The surface we are looking at is a patch of beta sheet, largely hydrophobic, on SPRY domain-containing SOCS box protein 3 from Trichoplax. Covering it is a nanobody.

Here is the target: MVATCAIGPIQEAFPDNWTWNIDDKSPDVELCSRREGAYFYTDPVIDSTGTAAVRGSKGFDRGLHYWEVTLCEPTFGSSVMVGVGTKKAKLRTNNYEYIDILGTDCESWGLNYKGYLFHNGRPTKFTDTFYAGTTIGVLLDMNVGKLSYFKNGSFLGTAFDDLLDINSELYPMIASTAAESEMQLGIRGSKFVSLEDLCRRTVRRYVDYANIDKLCLPQPIRNELKVL

And here is the starting nanobody: QVKLEESGGGLVQAGGSLRLSCAASERLSSDAAMAWFRQAPGAEREFVAVIIWSNGNTYYADSVKGRFTISRDNAKVTVYLQMNNLKREDTAVYFCAVGSGKIPYILDLLYAYWGQGTQVTVSS

Here is the predicted structure of the unmutated complex.
Amino acid sequence: MVATCAIGPIQEAFPDNWTWNIDDKSPDVELCSRREGAYFYTDPVIDSTGTAAVRGSKGFDRGLHYWEVTLCEPTFGSSVMVGVGTKKAKLRTNNYEYIDILGTDCESWGLNYKGYLFHNGRPTKFTDTFYAGTTIGVLLDMNVGKLSYFKNGSFLGTAFDDLLDINSELYPMIASTAAESEMQLGIRGSKFVSLEDLCRRTVRRYVDYANIDKLCLPQPIRNELKVL
Amino acid sequence: QVKLEESGGGLVQAGGSLRLSCAASERLSSDAAMAWFRQAPGAEREFVAVIIWSNGNTYYADSVKGRFTISRDNAKVTVYLQMNNLKREDTAVYFCAVGSGKIPYILDLLYAYWGQGTQVTVSS
């Protein structure tokens, strides 16, 4: 059988226009720049609990998604984070605290500016400290459950690879304990696998090569599965 | 609305050379990037090389560095990929793509325009 990957699975790539969600943030975040900029004013605000956060307006449960967040101003708080979370992810603390809020439990995953990853309250060293002027890229692959980061366009690696265990949409999130810090949402894009290709990849996840011919499927489809 | 047309693919023996061309239907802005990606049978599409229109800088995948050279002709709005010392592992469909020069260049999802691809087959 001749390899048939000349014009293979067609993926649909789409620009994205989601923003930070004015209805899904802690009170101590102010949105600007058509809701693409987030300004954190945690110190002087009565209703602040010391840690501020906001969710993006769009959640993802499939496909490949990329977005960038730029740290605009000096950020010298204990925590400045970029990551993802479910709709249940915390946006503020119960007590007045300065914490790494993304990744405090199983509902969120985050990277802080000191280069540590957080999930389930567990820090893991991932990269070097980054500062104001840095653009952090986030690549969320909901087809295979991976979260990866970029720094100023350079790939840092895969941070988490078990996100399929969450049976929920994941939202872009940012958080800060730094008063007067500002983060700006940049480029955004999404790509989806065709339904046919998604079905083939799903079957191959659960069926070993040796068992493909035992499937009750037409021969042409079984042949396609064997070359995955 | 930018259309890209690749040419120059074909069959070549290992150790040989090919030159791919990609012509754009319209002039590109100075902040564009033109890239080559490739897809081998059963594999994901992977980055090969890019040229950034604003400064002429080029970048390459580690697997092709030193063997492949990307270049451009601004007047013809054309990008070239000179492929030397070809190996069987280079067998793939090669795609030309255009996107912003400000994107992470290895991420195919961020490129707005794509050609139809040209087959390169390296025989032993």
């Amino acid at each position: 059988m001749v390899a048939t990957c000349a014009i293979g699975p067609i993926q649909e790539a789409f620009p994205d226009n989601w923003t930070w969600n004015i209805d899904d943030k802690s009170p101590d975040v102010e949105l600007c720049s058509r809701r693409e900029g987030a300004y954190f004013y945690t110190d002087p605000v009565i209703d602040s609990t010391g840690t501020a956060a906001v969710r993006g307006s769009k959640g993802f449960d499939r496909g490949l998604h990329y977005w960038e967040v730029t740290l605009c101003e000096p950020t010298f708080g204990s925590s400045v984070m970029v990551g993802v979370g479910t709709k249940k992810a915390k946006l503020r603390t119960n007590n007045y605290e300065y914490i790494d809020i993304l990744g405090t439990d199983c509902e969120s995953w985050g990277l802080n500016y000191k280069g540590y990853l957080f999930h389930n309250g567990r820090p893991t060293k991932f990269t070097d400290t980054f500062y104001a002027g840095t653009t952090i890229g986030v690549l969320l692959d909901m087809n295979v459950g991976k979260l990866s980061y970029f720094k100023n366009g350079s790939f840092l690696g895969t941070a988490f690879d078990d996100l399929l265990d969450i049976n929920s949409e994941l939202y872009p999130m940012i958080a800060s304990t730094a008063a007067e810090s500002e983060m700006q949402l940049g480029i955004r894009g999404s790509k989806f696998v065709s339904l046919e290709d998604l079905c083939r990849r799903t079957v191959r996840r659960y069926v070993d090569y040796a068992n493909i011919d035992k499937l009750c499927l037409p021969q042409p489809i079984r042949n396609e599965l064997k070359v995955l | 609305q930018v259309k890209l047309e690749e040419s120059g693919g074909g069959l070549v023996q290992a150790g040989g050379s090919l030159r791919l061309s990609c012509a754009a239907s319209e002039r590109l802005s100075s902040d564009a990037a033109m890239a080559w990606f490739r897809q081998a049978p059963g594999a994901e599409r992977e980055f090969v090389a890019v040229i950034i229109w604003s400064n002429g800088n080029t970048y390459y995948a580690d697997s092709v560095k030193g063997r492949f050279t990307i270049s451009r002709d601004n007047a013809k709005v054309t990008v070239y990929l000179q492929m030397n010392n070809l190996k069987r592992e280079d067998t793939a469909v090669y795609f030309c793509a255009v996107g912003s020069g400000k994107i992470p260049y290895i991420l195919d999802l961020l490129y707005a325009y794509w050609g139809q691809g040209t087959q390169v087959t390296v025989s032993s």

Numbering runs sequentially along each chain, without an antibody scheme. Every structure and every shift in binding here comes from computation, with nothing measured at the bench.

The nanobody's CDR3 loop makes most of the contact. Its P104, I106, L107 and L110 gather around the target's Y66 and F150, while its D108 and L109 meet the target's K191. Framework V93 rests on the target's A6. This is our working design, and each mutant is built on, and compared with, the working design of the moment.

We begin with K102G and A112P, at CDR3 positions with no steady hold on the target. The pair is computed to be unfavorable. Neither new residue makes contact, and the nanobody shifts, so the contacts offer no explanation.

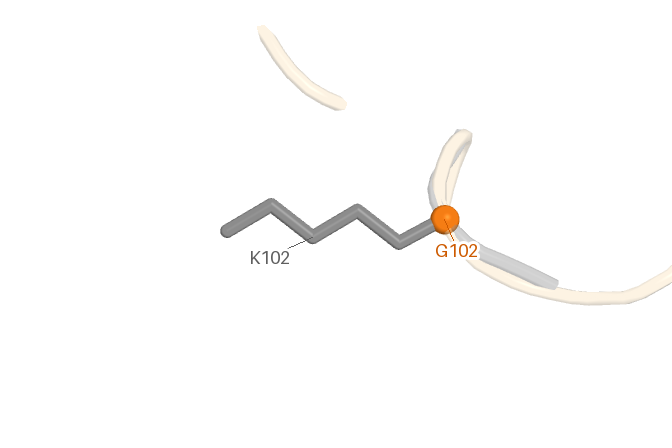
K102G, with the old binder overlaid on the new pose: old side chain gray, new orange, and target residues blue, though none is near enough to appear here. Here and below, any dashes link polar atoms that lie close in one sampled model; only those that persist from model to model count as bonds in the text.

Next come D108Q and L109Y. D108 forms a salt bridge with the target's K191, and L109 lies against the target's L64, S190 and K191. This mutant is computed to be strongly unfavorable, and cannot be placed reliably. Losing the charge or burying a hydroxyl could be responsible.

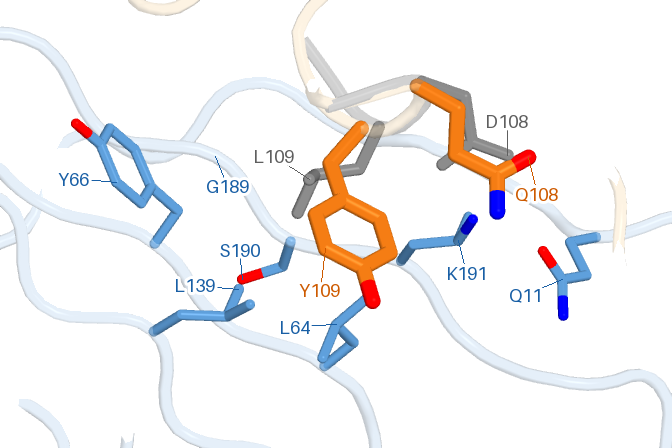
L109Y and D108Q, overlaid on the earlier pose, with target L64, Y66 and K191.

Now take P104L with L109I. The proline nestles against the target's Y66, F150 and G153, and the leucine against its L64, S190 and K191. The result is computed to be very unfavorable, with no dependable pose. Both replacements are hydrophobic, which suggests that shape matters too.

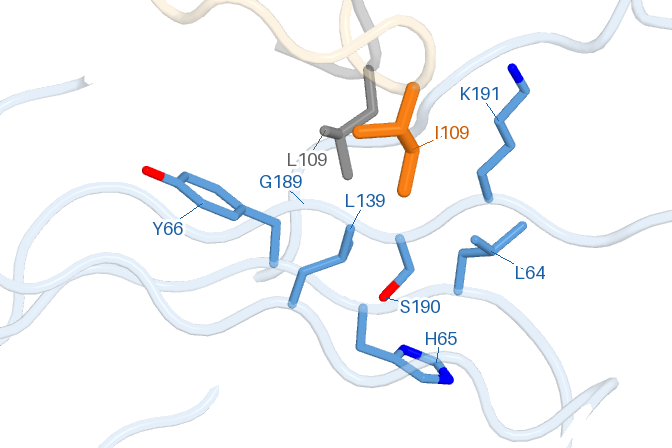
L109I among target L64, Y66, S190 and K191.

Another mutant combines I52V in CDR2 with S100R, K102G and L109F. Of the old residues, only L109 steadily touches the target. The combination is computed to be favorable, and becomes the working design. In a shifted pose, R100 forms a salt bridge with the target's E68, and F109 keeps the leucine's partners while adding the target's Y66 and G189. G102 grazes the surface, V52 makes no steady contact, and the nanobody's W114 settles on the target's P9. The charge pair and the broader aromatic packing plausibly help, though we cannot credit any single change.

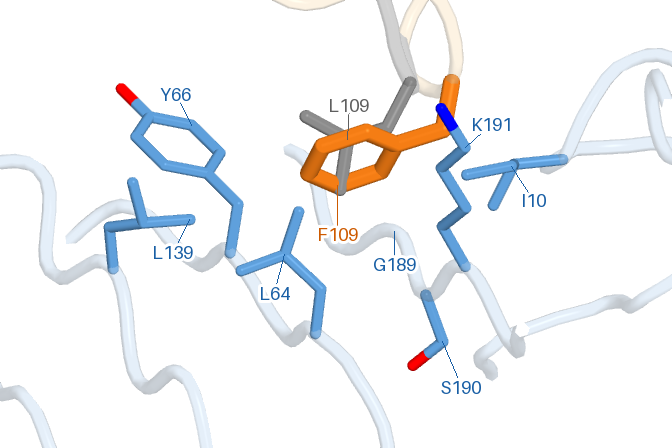
L109F with target L64, Y66, G189, S190 and K191.

From there we try G102F and D108N. The glycine brushes the target's E68, N152 and G153; the aspartate pairs with its K191. These changes are computed to be strongly unfavorable, and no convincing pose emerges. A ring may crowd the glycine's spot, and asparagine lacks the charge for a salt bridge.

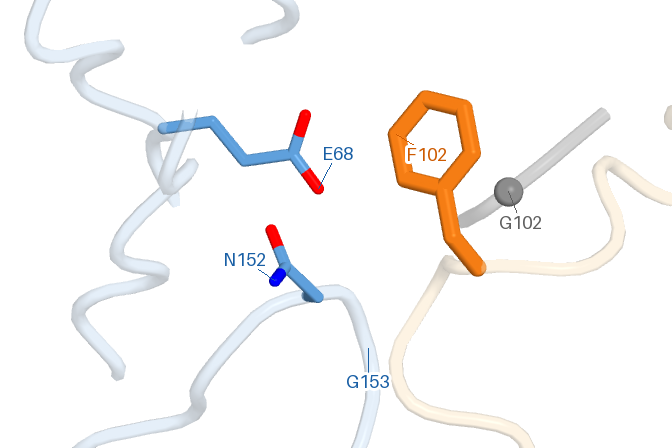
G102F beside target E68, N152 and G153.

What about I106G with A112P? I106 began against the target's F150, but in the working design neither it nor A112 has a steady contact. This pair is computed to be favorable, and we carry both changes forward. The new residues make no steady contact either; the pose moves, and W114 leaves the target's P9. Loop shape may be the reason, since glycine loosens a backbone and proline restricts it. Notice that we now hold both changes from the first mutant, so their effect seems to depend on context.

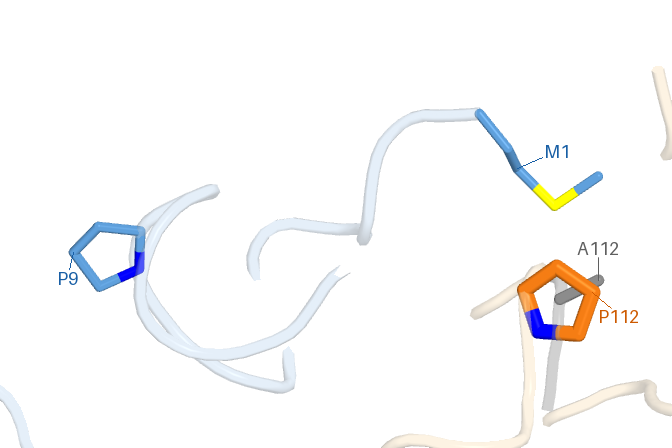
A112P with target M1 and P9.

Consider P104Y, F109M, L110F and Y113F. The first three old residues all lean on the target's Y66, while Y113 has no steady partner. The set is computed to be highly unfavorable, leaving the placement uncertain. Larger rings at 104 and 110 may overfill the space around that tyrosine.

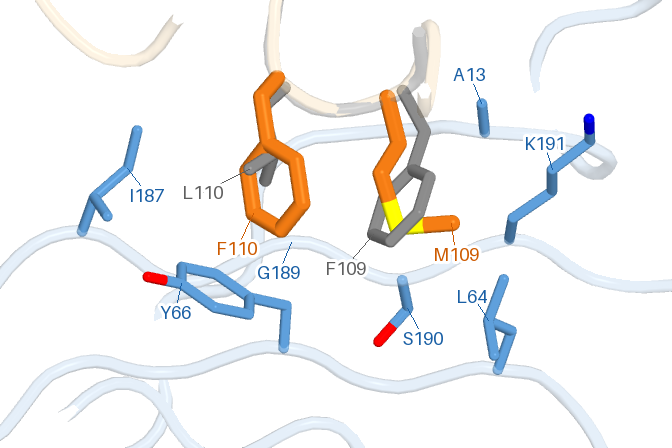
F109M and L110F, superposed on the earlier pose, with target L64, Y66 and I187.

Then we have I103Y, P104V, D108L and F109L. I103 skims the target's E68, G153 and I187; the others supply packing around its Y66 and the bridge to its K191. Together they are computed to be very unfavorable. There is no trustworthy pose, perhaps because charge pairing and packing are disturbed at once.

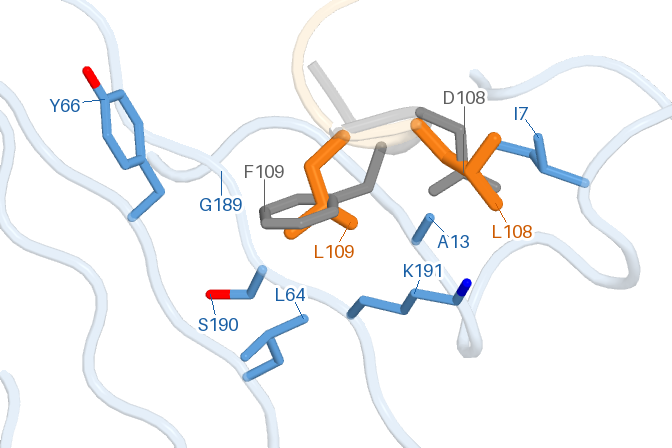
F109L and D108L, set on the earlier pose, with target L64, Y66 and K191.

Now to L107D, D108R, L110D and P112D. Both leucines touch the target's Y66, D108 pairs with its K191, and P112 has no regular contact. This mutant is computed to be strongly unfavorable, and finds no clear position. Carboxylates are probably costly to bury against an aromatic ring, and arginine would face a like-charged lysine.

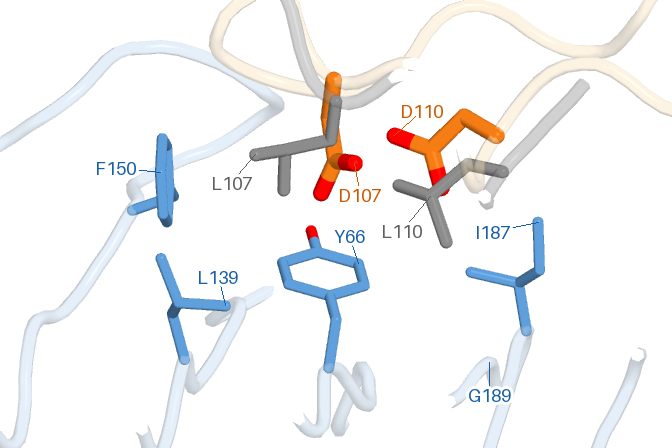
L110D and L107D, overlaid on the earlier pose, with target Y66, F150 and I187.

In G102T, P104L, P112A and Y113I, the only firmly packed old residue is P104, against the target's Y66, F150 and G153; G102 touches lightly. The outcome is computed to be very unfavorable, without a reliable pose. Losing P104 is a reasonable suspect, though the other changes could reshape the loop.

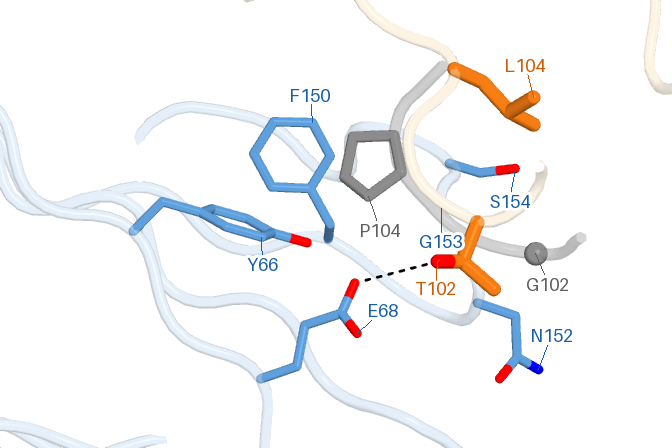
P104L and G102T near target Y66, E68, F150 and G153.

Next is D31N in CDR1, with I103M. D31 has no steady contact, and I103 only just reaches the target's E68, G153 and I187. The pair is computed to be roughly neutral, so the working design stays. The pose shifts and M103 lies against the target's I187, while N31 remains unengaged. A closer contact need not bring a predicted gain.

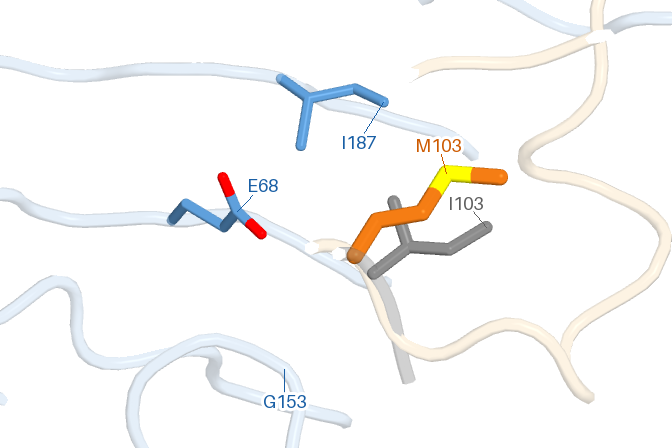
I103M with target E68, G153 and I187.

Take G102R and F109G. G102 sits lightly by the target's E68, and F109 covers its L64, Y66 and G189 through K191. These are computed to be highly unfavorable, and the nanobody has no well-defined placement. Removing the ring likely leaves that patch uncovered, and arginine may fit poorly at 102.

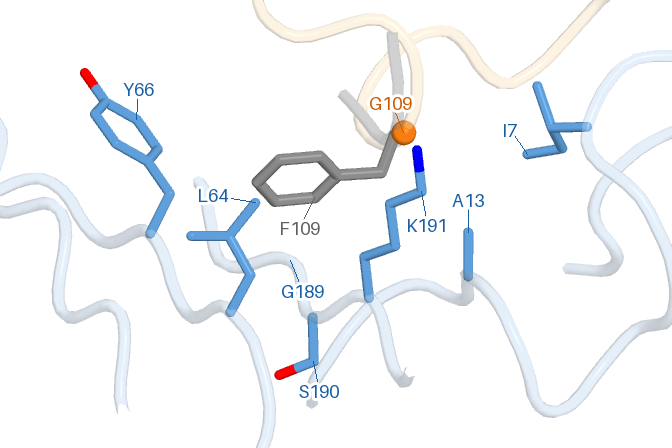
F109G, superposed on the earlier pose, with target L64, Y66 and G189.

With G102N and D108V, we revisit the glycine near the target's N152 and the aspartate paired with its K191. The mutant is computed to be strongly unfavorable. Its pose is unresolved; valine cannot keep the salt bridge, and the loop may also need glycine's flexibility.

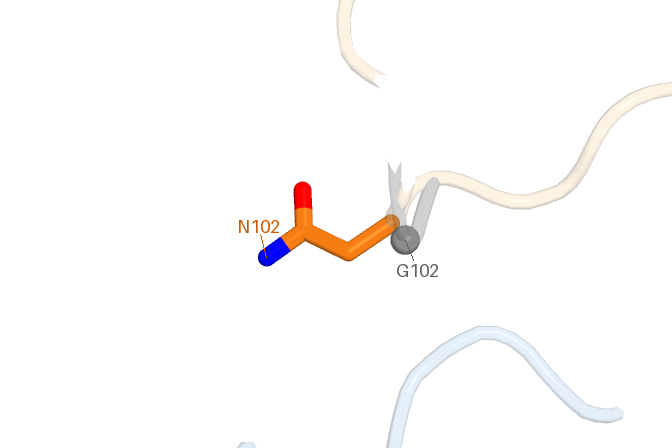
G102N, set on the earlier pose, with no target residue near enough to draw.

Now come R100F, I103E, D108S and F109L. R100 and D108 bridge to the target's E68 and K191, I103 grazes that same glutamate, and F109 lies on the target's L64 and Y66. The combination is computed to be very unfavorable, with no credible pose. Neither bridge can survive, and the new glutamate may repel the target's E68.

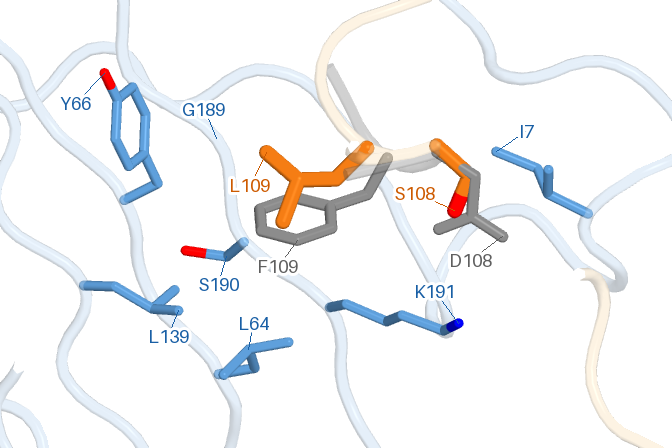
F109L and D108S, overlaid on the earlier pose, with target L64, Y66 and K191.

What happens with P104F and L110Y, where both old residues touch the target's Y66? They are computed to be highly unfavorable, and we get no secure placement. As before, aromatic rings may be too bulky at one or both positions.

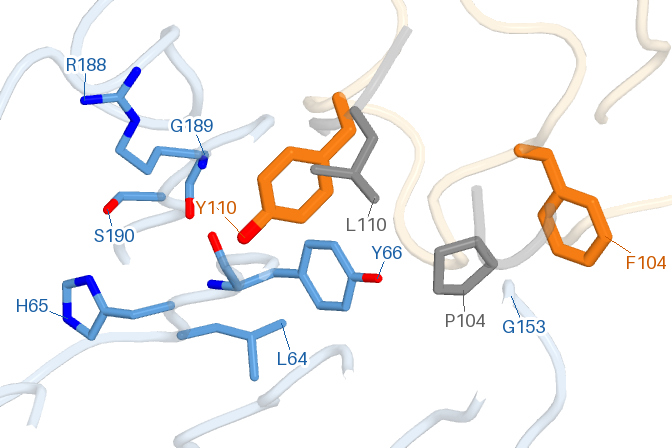
L110Y and P104F, superposed on the earlier pose, with target Y66, G153 and G189.

Consider P104S with Y113L. The proline rests on the target's Y66, F150 and G153; Y113 has no lasting contact. This pair is computed to be strongly unfavorable. S104 still meets the target's Y66 and F150 but loses its G153, and the pose shifts. Although L110 gains the target's G189, the salt bridges from R100 and D108 both break. Proline may hold the loop so that those charges line up, but Y113L could contribute too.

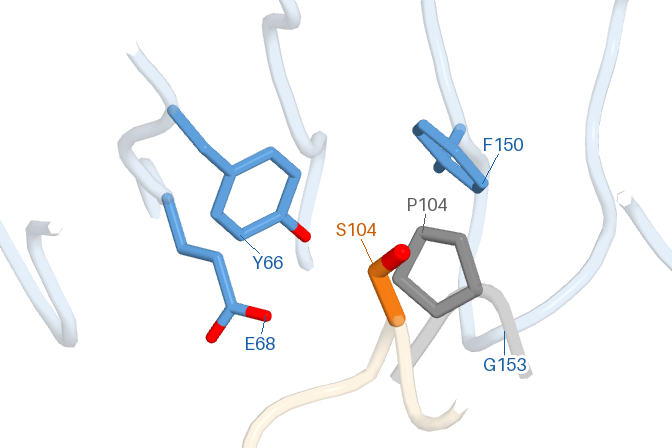
P104S with target Y66, E68, F150 and G153.

Then there is P104V, D108M, F109Q and L110K. D108 pairs with the target's K191, and the rest surround its Y66. The set is computed to be very unfavorable, and yields no dependable pose. Polar side chains probably suit this hydrophobic patch poorly, and methionine cannot replace the charge.

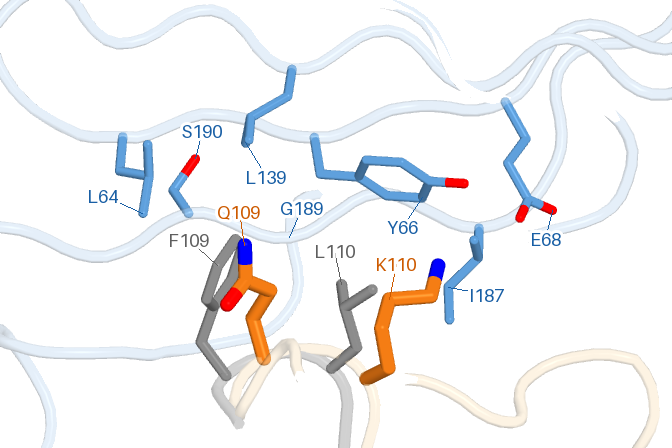
F109Q and L110K, set on the earlier pose, with target L64, Y66 and I187.

So the best design carries I52V, S100R, K102G, I106G, L109F and A112P. It is computed to be far more favorable than the start, with moderate confidence in the predicted interface.

Here is its sequence: QVKLEESGGGLVQAGGSLRLSCAASERLSSDAAMAWFRQAPGAEREFVAVIVWSNGNTYYADSVKGRFTISRDNAKVTVYLQMNNLKREDTAVYFCAVGRGGIPYGLDFLYPYWGQGTQVTVSS

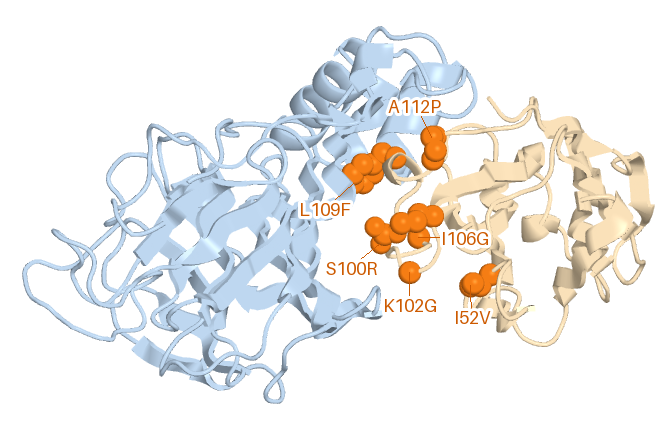
The whole final complex, target pale blue and nanobody pale orange, with side chains that differ from the start as orange spheres.

What, then, does this target want? The predictions favor a fitted hydrophobic cluster around its Y66: from the binder, a compact proline at 104, leucines at 107 and 110, and phenylalanine at 109. They favor complementary charges alongside, arginine at 100 for the target's E68 and aspartate at 108 for its K191. Framework E44 also pairs with the target's R201, though no mutant tests it. Glycines at 102 and 106 and proline at 112 may help shape the loop.

Because the changes always come in groups, each preference is an inference. Still, the predictions argue against replacing P104, removing the negative charge at 108, or putting aromatic bulk at 110 or charges into the cluster.